Substitutions in a minibinder against ribosomal protein uL23c

The target is the large ribosomal subunit protein uL23c from Bacillariophyta, or possibly one domain of it.

Target sequence: MIKFSHIKCNSNHIIKYPIITDKATRLLENNKYSFIVDPHSDKITIRTSIENLFNVKVIKINTCQLPRKKKRVGKYTGWKSHYKKAIVTLSKGDTINLFAEN

Starting binder: SEEEREELIEKAKTLKNVFAQLFKLKRRYIRNGGKEPLGIFESQLKAFLRLAKRMRRKFLKRGDYENAKYFKNAVKELREFIKIYRKYNQ

Computed backbone of the complex, before any changes:
């Protein structure tokens, strides 16, 4: 029995949480969903994760590295953490429930 | 144009799915008296309110009063949701 095949399923660690800002909510009308994702992931991994996690078809993915919040005042740059934003365009008719019960 | 009208209707169809889930969340929140984590902030509820208002205006401008009425109701639902959220989070 091959076990790493079941770890194929761990898309949850790639997709962190949805972004729900004014700009992101306006994109929803174009079936575009915005997420914070693993900064080390690539578009193929993100696409696979979204499609498996939400059972939807992804047409397009745009990614952007987000600058880290600079809270390190006085000390020198505390750059370590950064975030990647992914804007995912779904096929017509597909939706993601941003408000899942759980 | 006719293409623009169809595009707006498709956008509305997409958003109706989103608002349906949001109003399900509202009903659950009211039923539980705000005890369960909502998972969404007031600023995010306001973002959806602004979106519903924008869509209503677009449909009113084009004379699509059925869709405009839907988003008028969505505005009403979201204003109530925000009031309830504020009440439970004082």
């Amino acid at each position: 029995m091959i076990k790493f095949s079941h770890i194929k399923c761990n898309s949850n660690h790639i997709i962190k949480y949805p972004i729900i800002t004014d700009k992101a909510t306006r994109l929803l009308e174009n079936n575009k969903y915005s997420f914070i994702v693993d900064p080390h992931s690539d578009k193929i991994t993100i696409r696979t994760s979204i499609e498996n996690l939400f059972n939807v078809k992804v047409i397009k993915i745009n990614t952007c590295q987000l600058p880290r919040k600079k809270k390190r005042v006085g000390k020198y740059t505390g750059w370590k953490s950064h975030y990647k934003k992914a804007i995912v365009t779904l096929s017509k008719g597909d939706t993601i429930n941003l408000f899942a019960e759980n | 144009s006719e293409e623009e009208r169809e595009e707006l209707i498709e956008k509305a169809k997409t958003l109706k799915n989103v608002f349906a889930q949001l109003f399900k969340l509202k009903r659950r929140y009211i039923r539980n008296g705000g005890k369960e984590p909502l998972g969404i902030f007031e600023s995010q509820l306001k973002a959806f309110l602004r979106l519903a208002k924008r869509m209503r205006r677009k449909f009113l401008k084009r004379g699509d009063y059925e869709n405009a009425k839907y988003f008028k109701n969505a505005v009403k639902e979201l204003r109530e949701f925000i009031k309830i959220y504020r009440k439970y989070n004082q």

All structures and outcomes described here are computed, and none has been checked by experiment.

The first mutant of the binder is p.Val18Ser/p.Gln44Asp/p.Phe48Met/p.Arg54Glu. In the starting baseline, Val18 on helix 1 grazes target Leu28, Tyr33 and Phe99. On helix 2, Gln44 meets target Ile20, Phe48 lies against target Ile20, Thr25, Leu28 and Phe99, and Arg54 sits near the like-charged target Arg26. Predicted binding is greatly reduced, and the complex cannot be modelled reliably. Lost hydrophobic contact and a new charge beside target Ile20 are plausible causes.

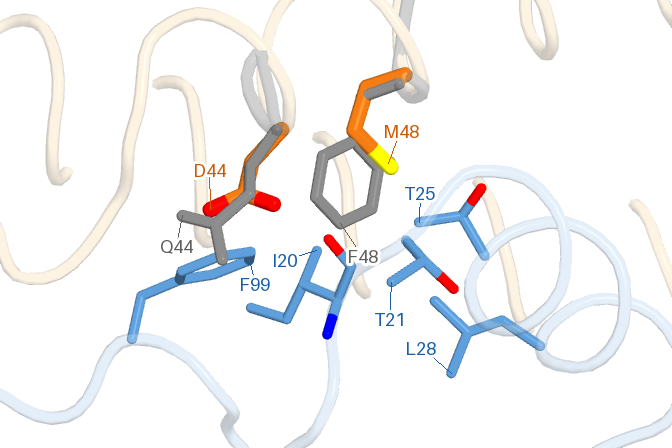
The binder's p.Phe48Met and p.Gln44Asp are overlaid on the baseline pose near target Ile20, Thr25, Leu28 and Phe99, with old side chains gray, new ones orange and target residues blue. Throughout, dashed lines are the polar contacts of just the one model drawn; the description keeps to bonds found in a majority of the models.

In p.Glu10Tyr/p.Thr14Ile/p.Arg28Lys/p.Glu36Lys, the first three sites lie on helix 1: Glu10 touches target Lys92, Thr14 touches target Asn31, and Arg28 forms a salt bridge with target Glu101. Glu36, in the loop, has no stable partner. The combination is predicted to be very harmful. The new residues keep the same partners, while binder Lys11 loses its salt bridge to target Glu29 and binder Gln21 gains backbone hydrogen bonds. These shifts do not explain so large a drop.

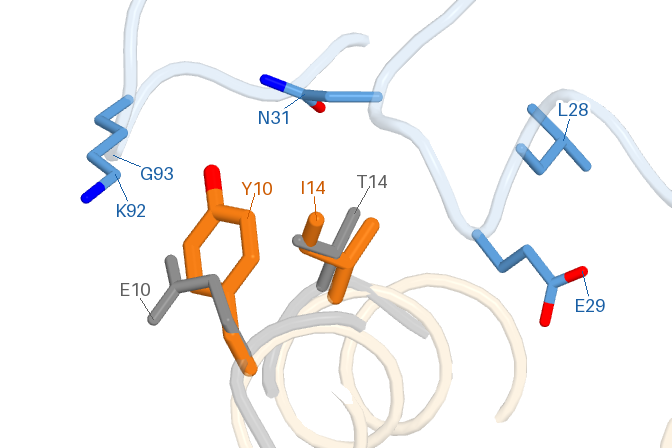
The p.Thr14Ile and p.Glu10Tyr substitutions are shown with target Glu29, Asn31 and Lys92.

The mutant p.Leu15Val/p.Leu22Ile/p.Gln44His/p.Leu51Val alters both helices. Leu15 contacts target Leu28 and Glu29, while Leu22, Gln44 and Leu51 contact target Phe99, Ile20 and Thr25, respectively. Predicted binding falls sharply. Val15 no longer reaches target Leu28 and the Lys11 salt bridge goes, although His44 hydrogen bonds to the backbone of target Ile20. Three beta-branched residues, which suit helices less well than leucine, may together disturb the fit, but no single substitution can be blamed.

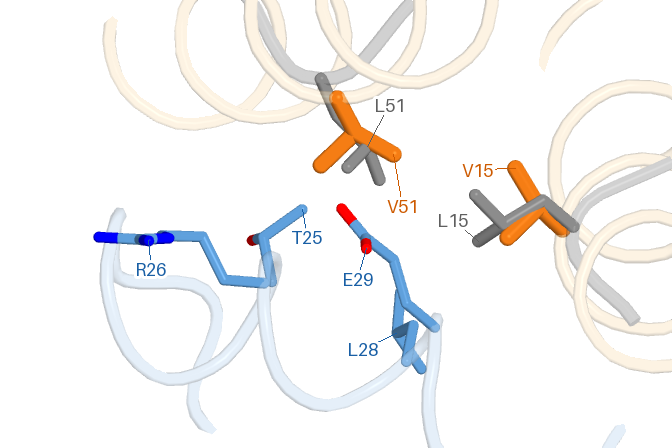
The p.Leu51Val and p.Leu15Val substitutions appear beside target Thr25, Leu28 and Glu29.

Tested alone, p.Arg28Lys shortens the side chain that pairs with target Glu101 while keeping its charge. It is predicted to be harmless, though it brings no gain and is not kept. Lys28 only brushes target Glu101 and Asn102, so the salt bridge seems dispensable here.

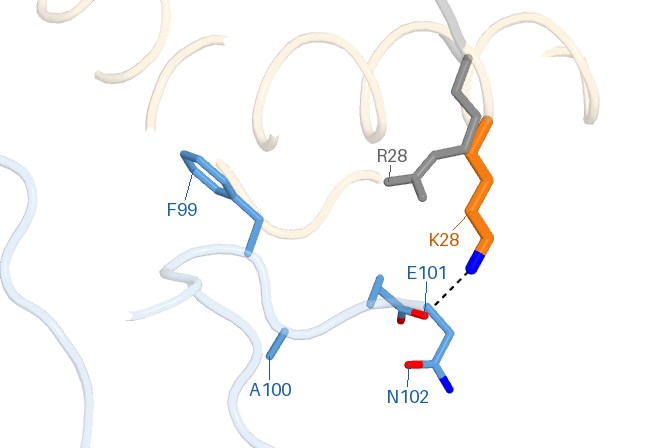
The p.Arg28Lys substitution is drawn with target Glu101 and Asn102.

The substitution p.Thr14Asn replaces the helix 1 threonine that rests against target Asn31. Predicted binding is improved, and this mutant becomes the baseline. Asn14 lies against target Glu29 and hydrogen bonds to its backbone, probably because the amide reaches an acceptor that the shorter threonine does not. Binder Val18 also settles against target Leu28, and Gln21 bonds to the backbone of target Ile96 and Leu98.

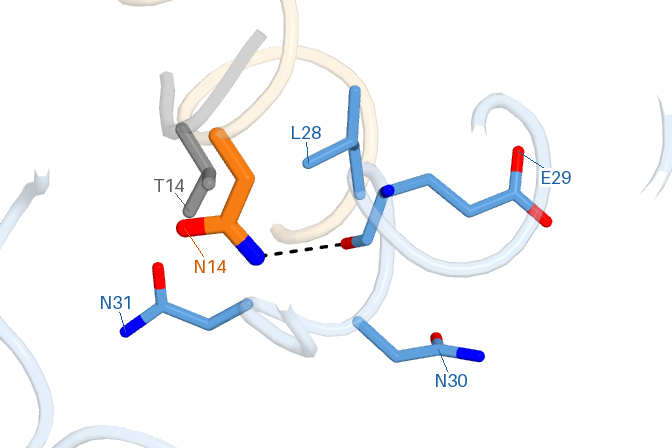
The p.Thr14Asn substitution is shown with target Glu29, Asn30 and Asn31.

Next comes p.Gln21Met/p.Leu22Asn, on helix 1. Besides making those backbone bonds, Gln21 touches target Asn97 and Phe99, and Leu22 also lies against Phe99. The pair is predicted to be harmful. Met21 contacts target Ile96 and Asn97 without hydrogen bonding, Asn22 stays beside Phe99, and the Lys11 salt bridge is lost. A polar amide is probably a poorer partner than leucine for the aromatic ring, though either substitution could be responsible.

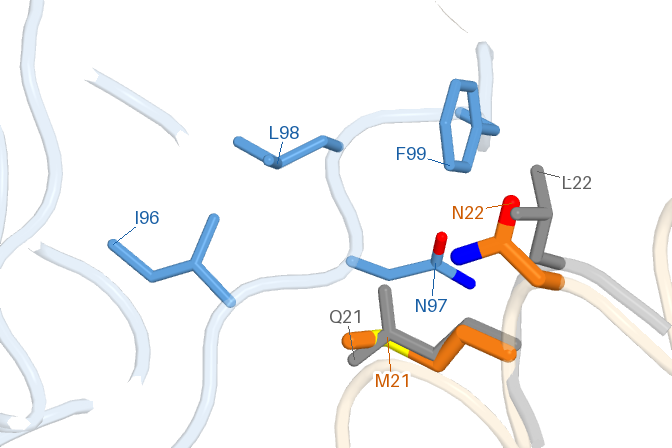
The p.Gln21Met and p.Leu22Asn substitutions appear with target Ile96, Asn97, Leu98 and Phe99.

On the same helix, p.Asn17Arg/p.Leu25Ala changes Asn17, which touches target Thr95, and Leu25, which touches target Phe99. This pair improves predicted binding and is carried forward. Arg17 spans target Gly93 and Thr95, Ala25 still meets Phe99, and binder Arg28 gains a hydrogen bond to the Phe99 backbone, while Gln21 gives up its backbone bonds. Arginine's longer reach or a closer approach to the target loop could account for the gain.

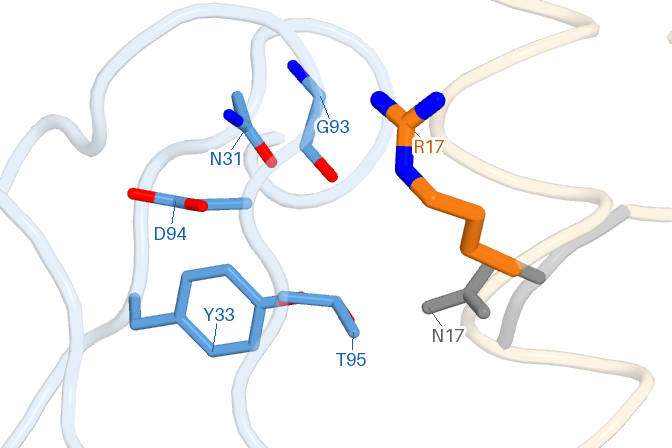
The p.Asn17Arg substitution is drawn with target Gly93, Asp94 and Thr95.

In the binder loop, p.Ile40Leu reshapes a side chain that contacts target Phe99. Predicted binding is essentially unchanged, and the baseline stands. Leu40 makes the same contact, suggesting that branching matters little here.

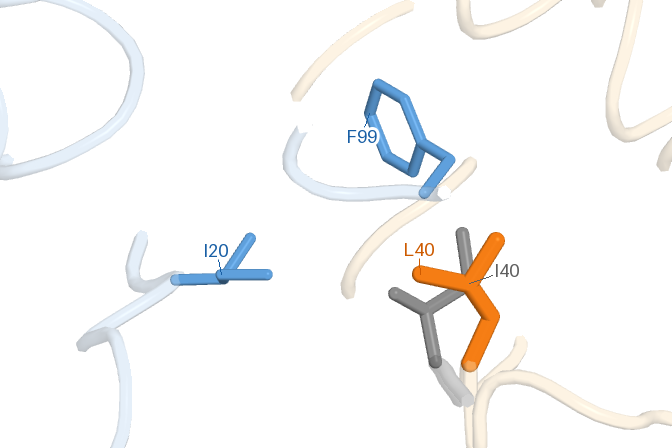
The p.Ile40Leu substitution is shown with target Ile20 and Phe99.

The mutant p.Val18Ile/p.Ile40Leu repeats that loop substitution and enlarges Val18, which lies against target Leu28. The prediction is again neutral, and neither is kept. Ile18 contacts target Tyr33 instead, while Leu40 stays on Phe99. Exchanging one hydrophobic contact for another appears to be an even trade.

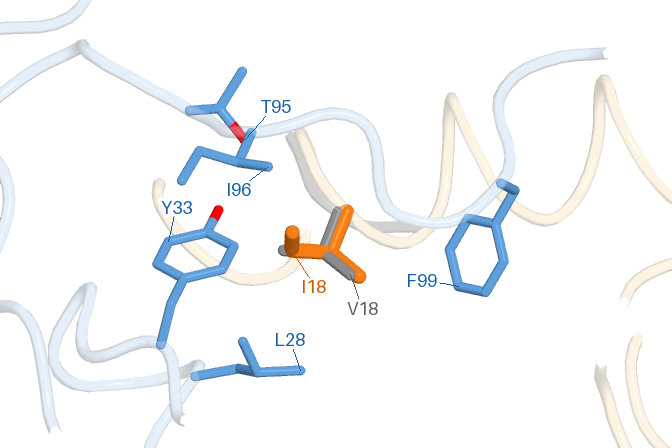
The p.Val18Ile substitution appears among target Leu28, Tyr33 and Phe99.

In p.Leu15Val/p.Asn32Gly/p.Leu38Ala/p.Phe41Thr, only Leu15 has lasting target contacts, with Leu28 and Glu29. Asn32 is on helix 1, and Leu38 and Phe41 are in the loop. The set is predicted to be helpful, and all four enter the baseline. Val15 retains only target Glu29, and the other three remain off the interface. Binder Val18 gains target Tyr33, and Leu51 and Met55 gain Glu29. The Lys11 salt bridge goes, as do the contacts of Ile40 with target Phe99 and Phe48 with target Leu28. Smaller residues around the loop may let the helices reseat. Val15 also appeared in a much poorer mutant, so it cannot be credited alone.

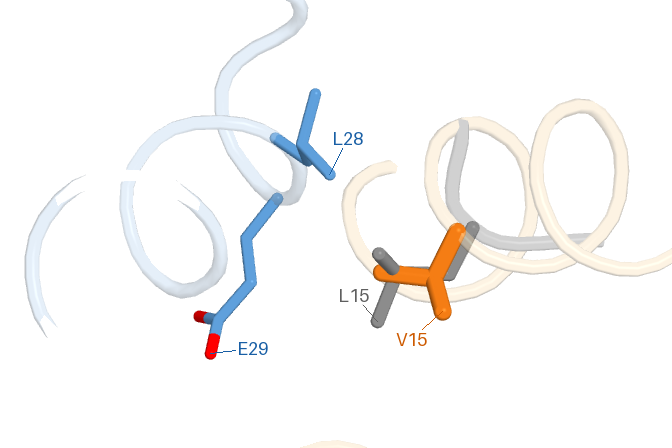
The p.Leu15Val substitution is drawn with target Leu28 and Glu29.

On helix 2, p.Leu51Gln puts an amide in place of the leucine touching target Thr25 and Glu29. It leaves predicted binding about the same and is not adopted. Gln51 stays against Thr25 and hydrogen bonds to its backbone, but leaves Glu29, which also loses a salt bridge with binder Arg54. The gain and losses may cancel.

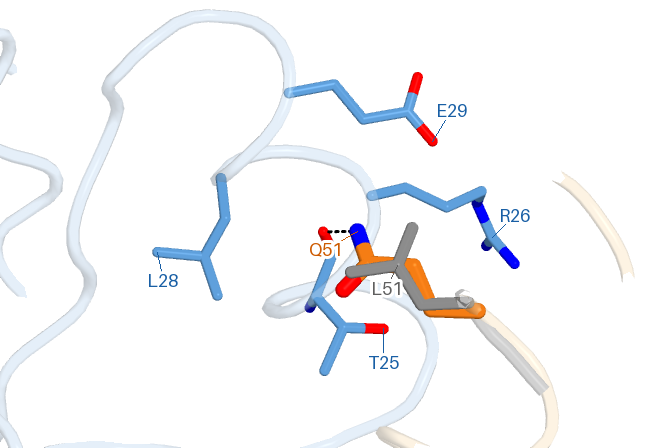
The p.Leu51Gln substitution is shown with target Thr25, Arg26 and Glu29.

The substitution p.Phe48Leu removes the ring that sits against target Ile20, Thr25 and Phe99. It is predicted to be harmless, and the baseline keeps phenylalanine. Leu48 reaches the same partners, and binder Ile40 picks up target Ile2. This patch apparently accepts a hydrophobic side chain without an aromatic ring.

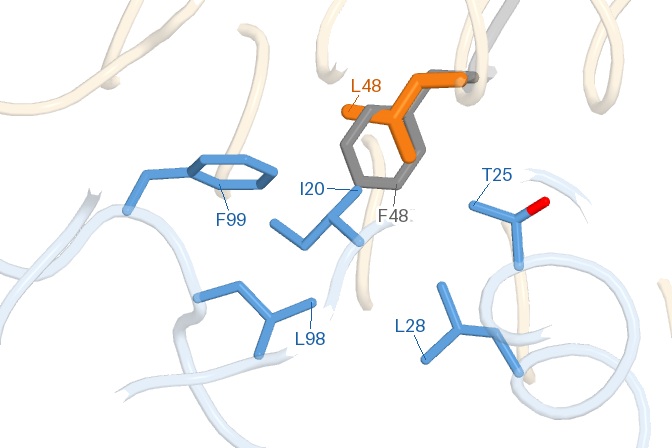
The p.Phe48Leu substitution appears among target Ile20, Thr25 and Phe99.

The mutant p.Val18Ile/p.Gln21Asn/p.Gln44Arg/p.Phe48Trp enlarges Phe48 at that patch and Gln44 beside target Ile20. It also changes Val18, now against target Leu28 and Tyr33, and Gln21, now hydrogen bonded to target Asn97. Predicted binding is severely reduced. All four keep their neighbors, but Asn21 makes no hydrogen bond. Along helix 2, Ala47 loses target Asp22, and Leu51 and Arg54 lose target Glu29. Since Ile18 was tolerated earlier, a likelier explanation is that bulky Arg44 and Trp48 displace this helix, with the lost bond perhaps contributing.

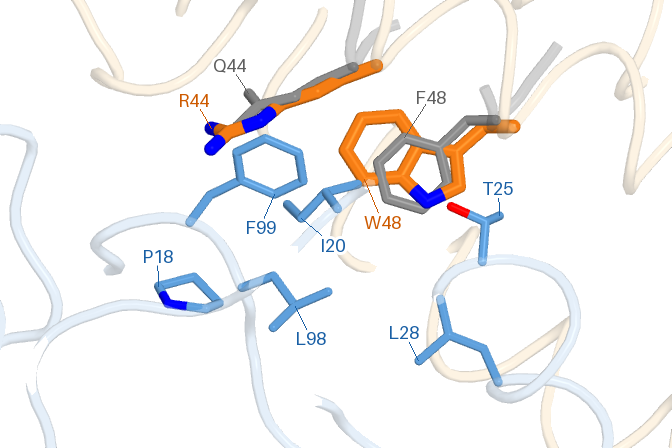
The p.Phe48Trp and p.Gln44Arg substitutions are drawn with target Ile20, Thr25, Leu28 and Phe99.

In p.Ala25Phe/p.Met55Lys, the original residues touch target Phe99 from helix 1 and target Glu29 from helix 2, respectively. Predicted binding hardly moves, so the baseline is retained. Phe25 still meets Phe99 and Lys55 forms a salt bridge with Glu29, but binder Lys58 loses its own bridge to that residue. Leu51 also leaves Glu29, and Val18 leaves target Tyr33. The new lysine seems merely to replace an existing partner, and position 25 evidently need not be small.

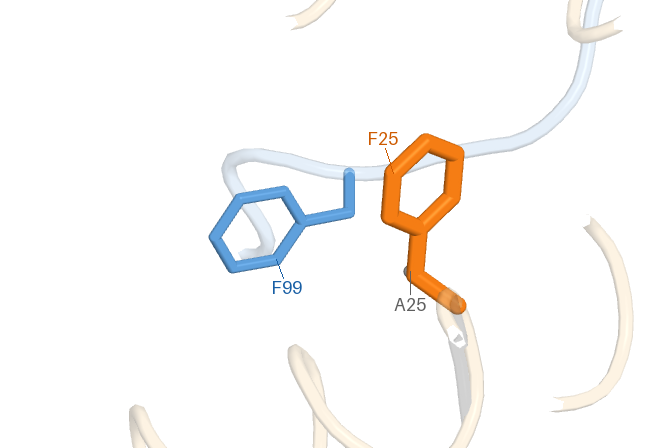
The p.Ala25Phe substitution is shown with target Phe99.

The mutant p.Glu10Trp/p.Glu36Met/p.Ala47Ile/p.Arg54Lys changes two glutamates that only skim the target, Glu10 at Lys92 and Glu36 at Asn102. Ala47 touches target Asp22, and Arg54 pairs with target Glu29 close to Arg26. Together the substitutions are predicted to be harmful. Trp10 meets target Asn30, Met36 has no lasting partner, Ile47 spreads over target Thr21, Asp22 and Thr25, and Lys54 keeps the salt bridge. Binder Lys58 loses its bridge, and Val18 shifts from target Tyr33 to Phe99, which Ile40 also regains. Added hydrophobic bulk may suit these polar surfaces poorly, though the contacts identify no clear cause.

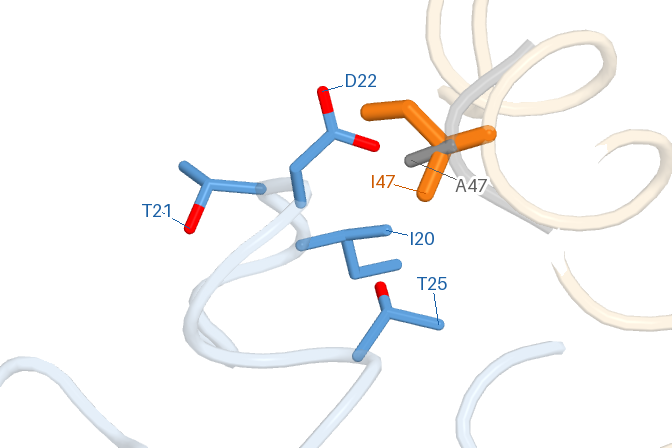
The p.Ala47Ile substitution appears with target Thr21, Asp22 and Thr25.

In p.Leu22Glu/p.Gln44His, Leu22 starts against target Phe99 and Gln44 against target Ile20. Predicted binding drops steeply, leaving no trustworthy model of the complex. Burying a carboxylate against Phe99 would be costly, but His44 also occurred in another very poor mutant and may share the blame.

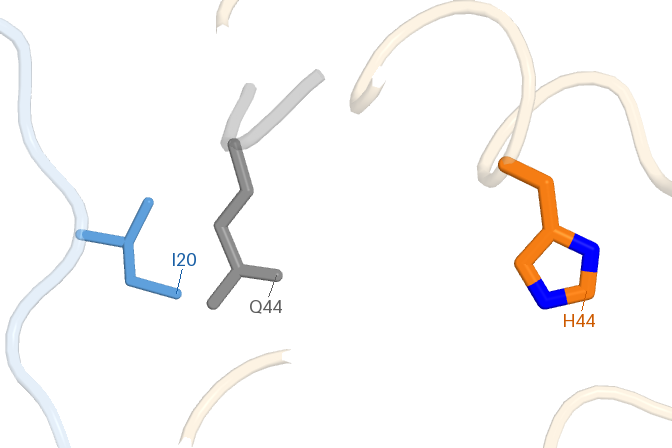
The p.Gln44His substitution is overlaid on the baseline pose beside target Ile20.

The best design is therefore p.Thr14Asn/p.Leu15Val/p.Asn17Arg/p.Leu25Ala/p.Asn32Gly/p.Leu38Ala/p.Phe41Thr. Its predicted binding is greatly improved over the start, and its interface is modelled with confidence.

Final binder: SEEEREELIEKAKNVKRVFAQLFKAKRRYIRGGGKEPAGITESQLKAFLRLAKRMRRKFLKRGDYENAKYFKNAVKELREFIKIYRKYNQ

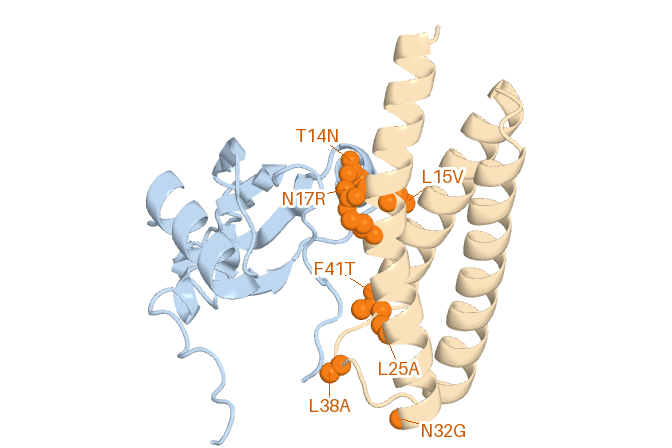
The final complex is shown with the target pale blue, the binder pale orange and side chains that differ from the start as orange spheres.

The predictions favor a binder that covers target Ile20, Leu28, Tyr33 and Phe99 with moderately sized hydrophobic side chains: valine or isoleucine at binder position 18, leucine at 22, and phenylalanine or leucine at 48. Position 25 is more permissive about size. Around this core they favor Asn14 bonding to the backbone of target Glu29, the only improvement traced to one substitution, along with Gln21 at target Asn97 and Gln44 at target Ile20. Arg17 with Ala25 is favored as a pair, and Val15, Gly32, Ala38 and Thr41 as a set.

Positive side chains complement the target's acidic residues, with binder Arg50 at Asp22, Arg54 and Lys58 at Glu29, and Arg28 near Glu101, although another lysine at Glu29 shows no predicted benefit. The predictions argue against polar or charged residues at binder position 22, added bulk at 47 and 48, and replacing Gln21 or Gln44. Those substitutions were only tested in combination, so each warning is provisional.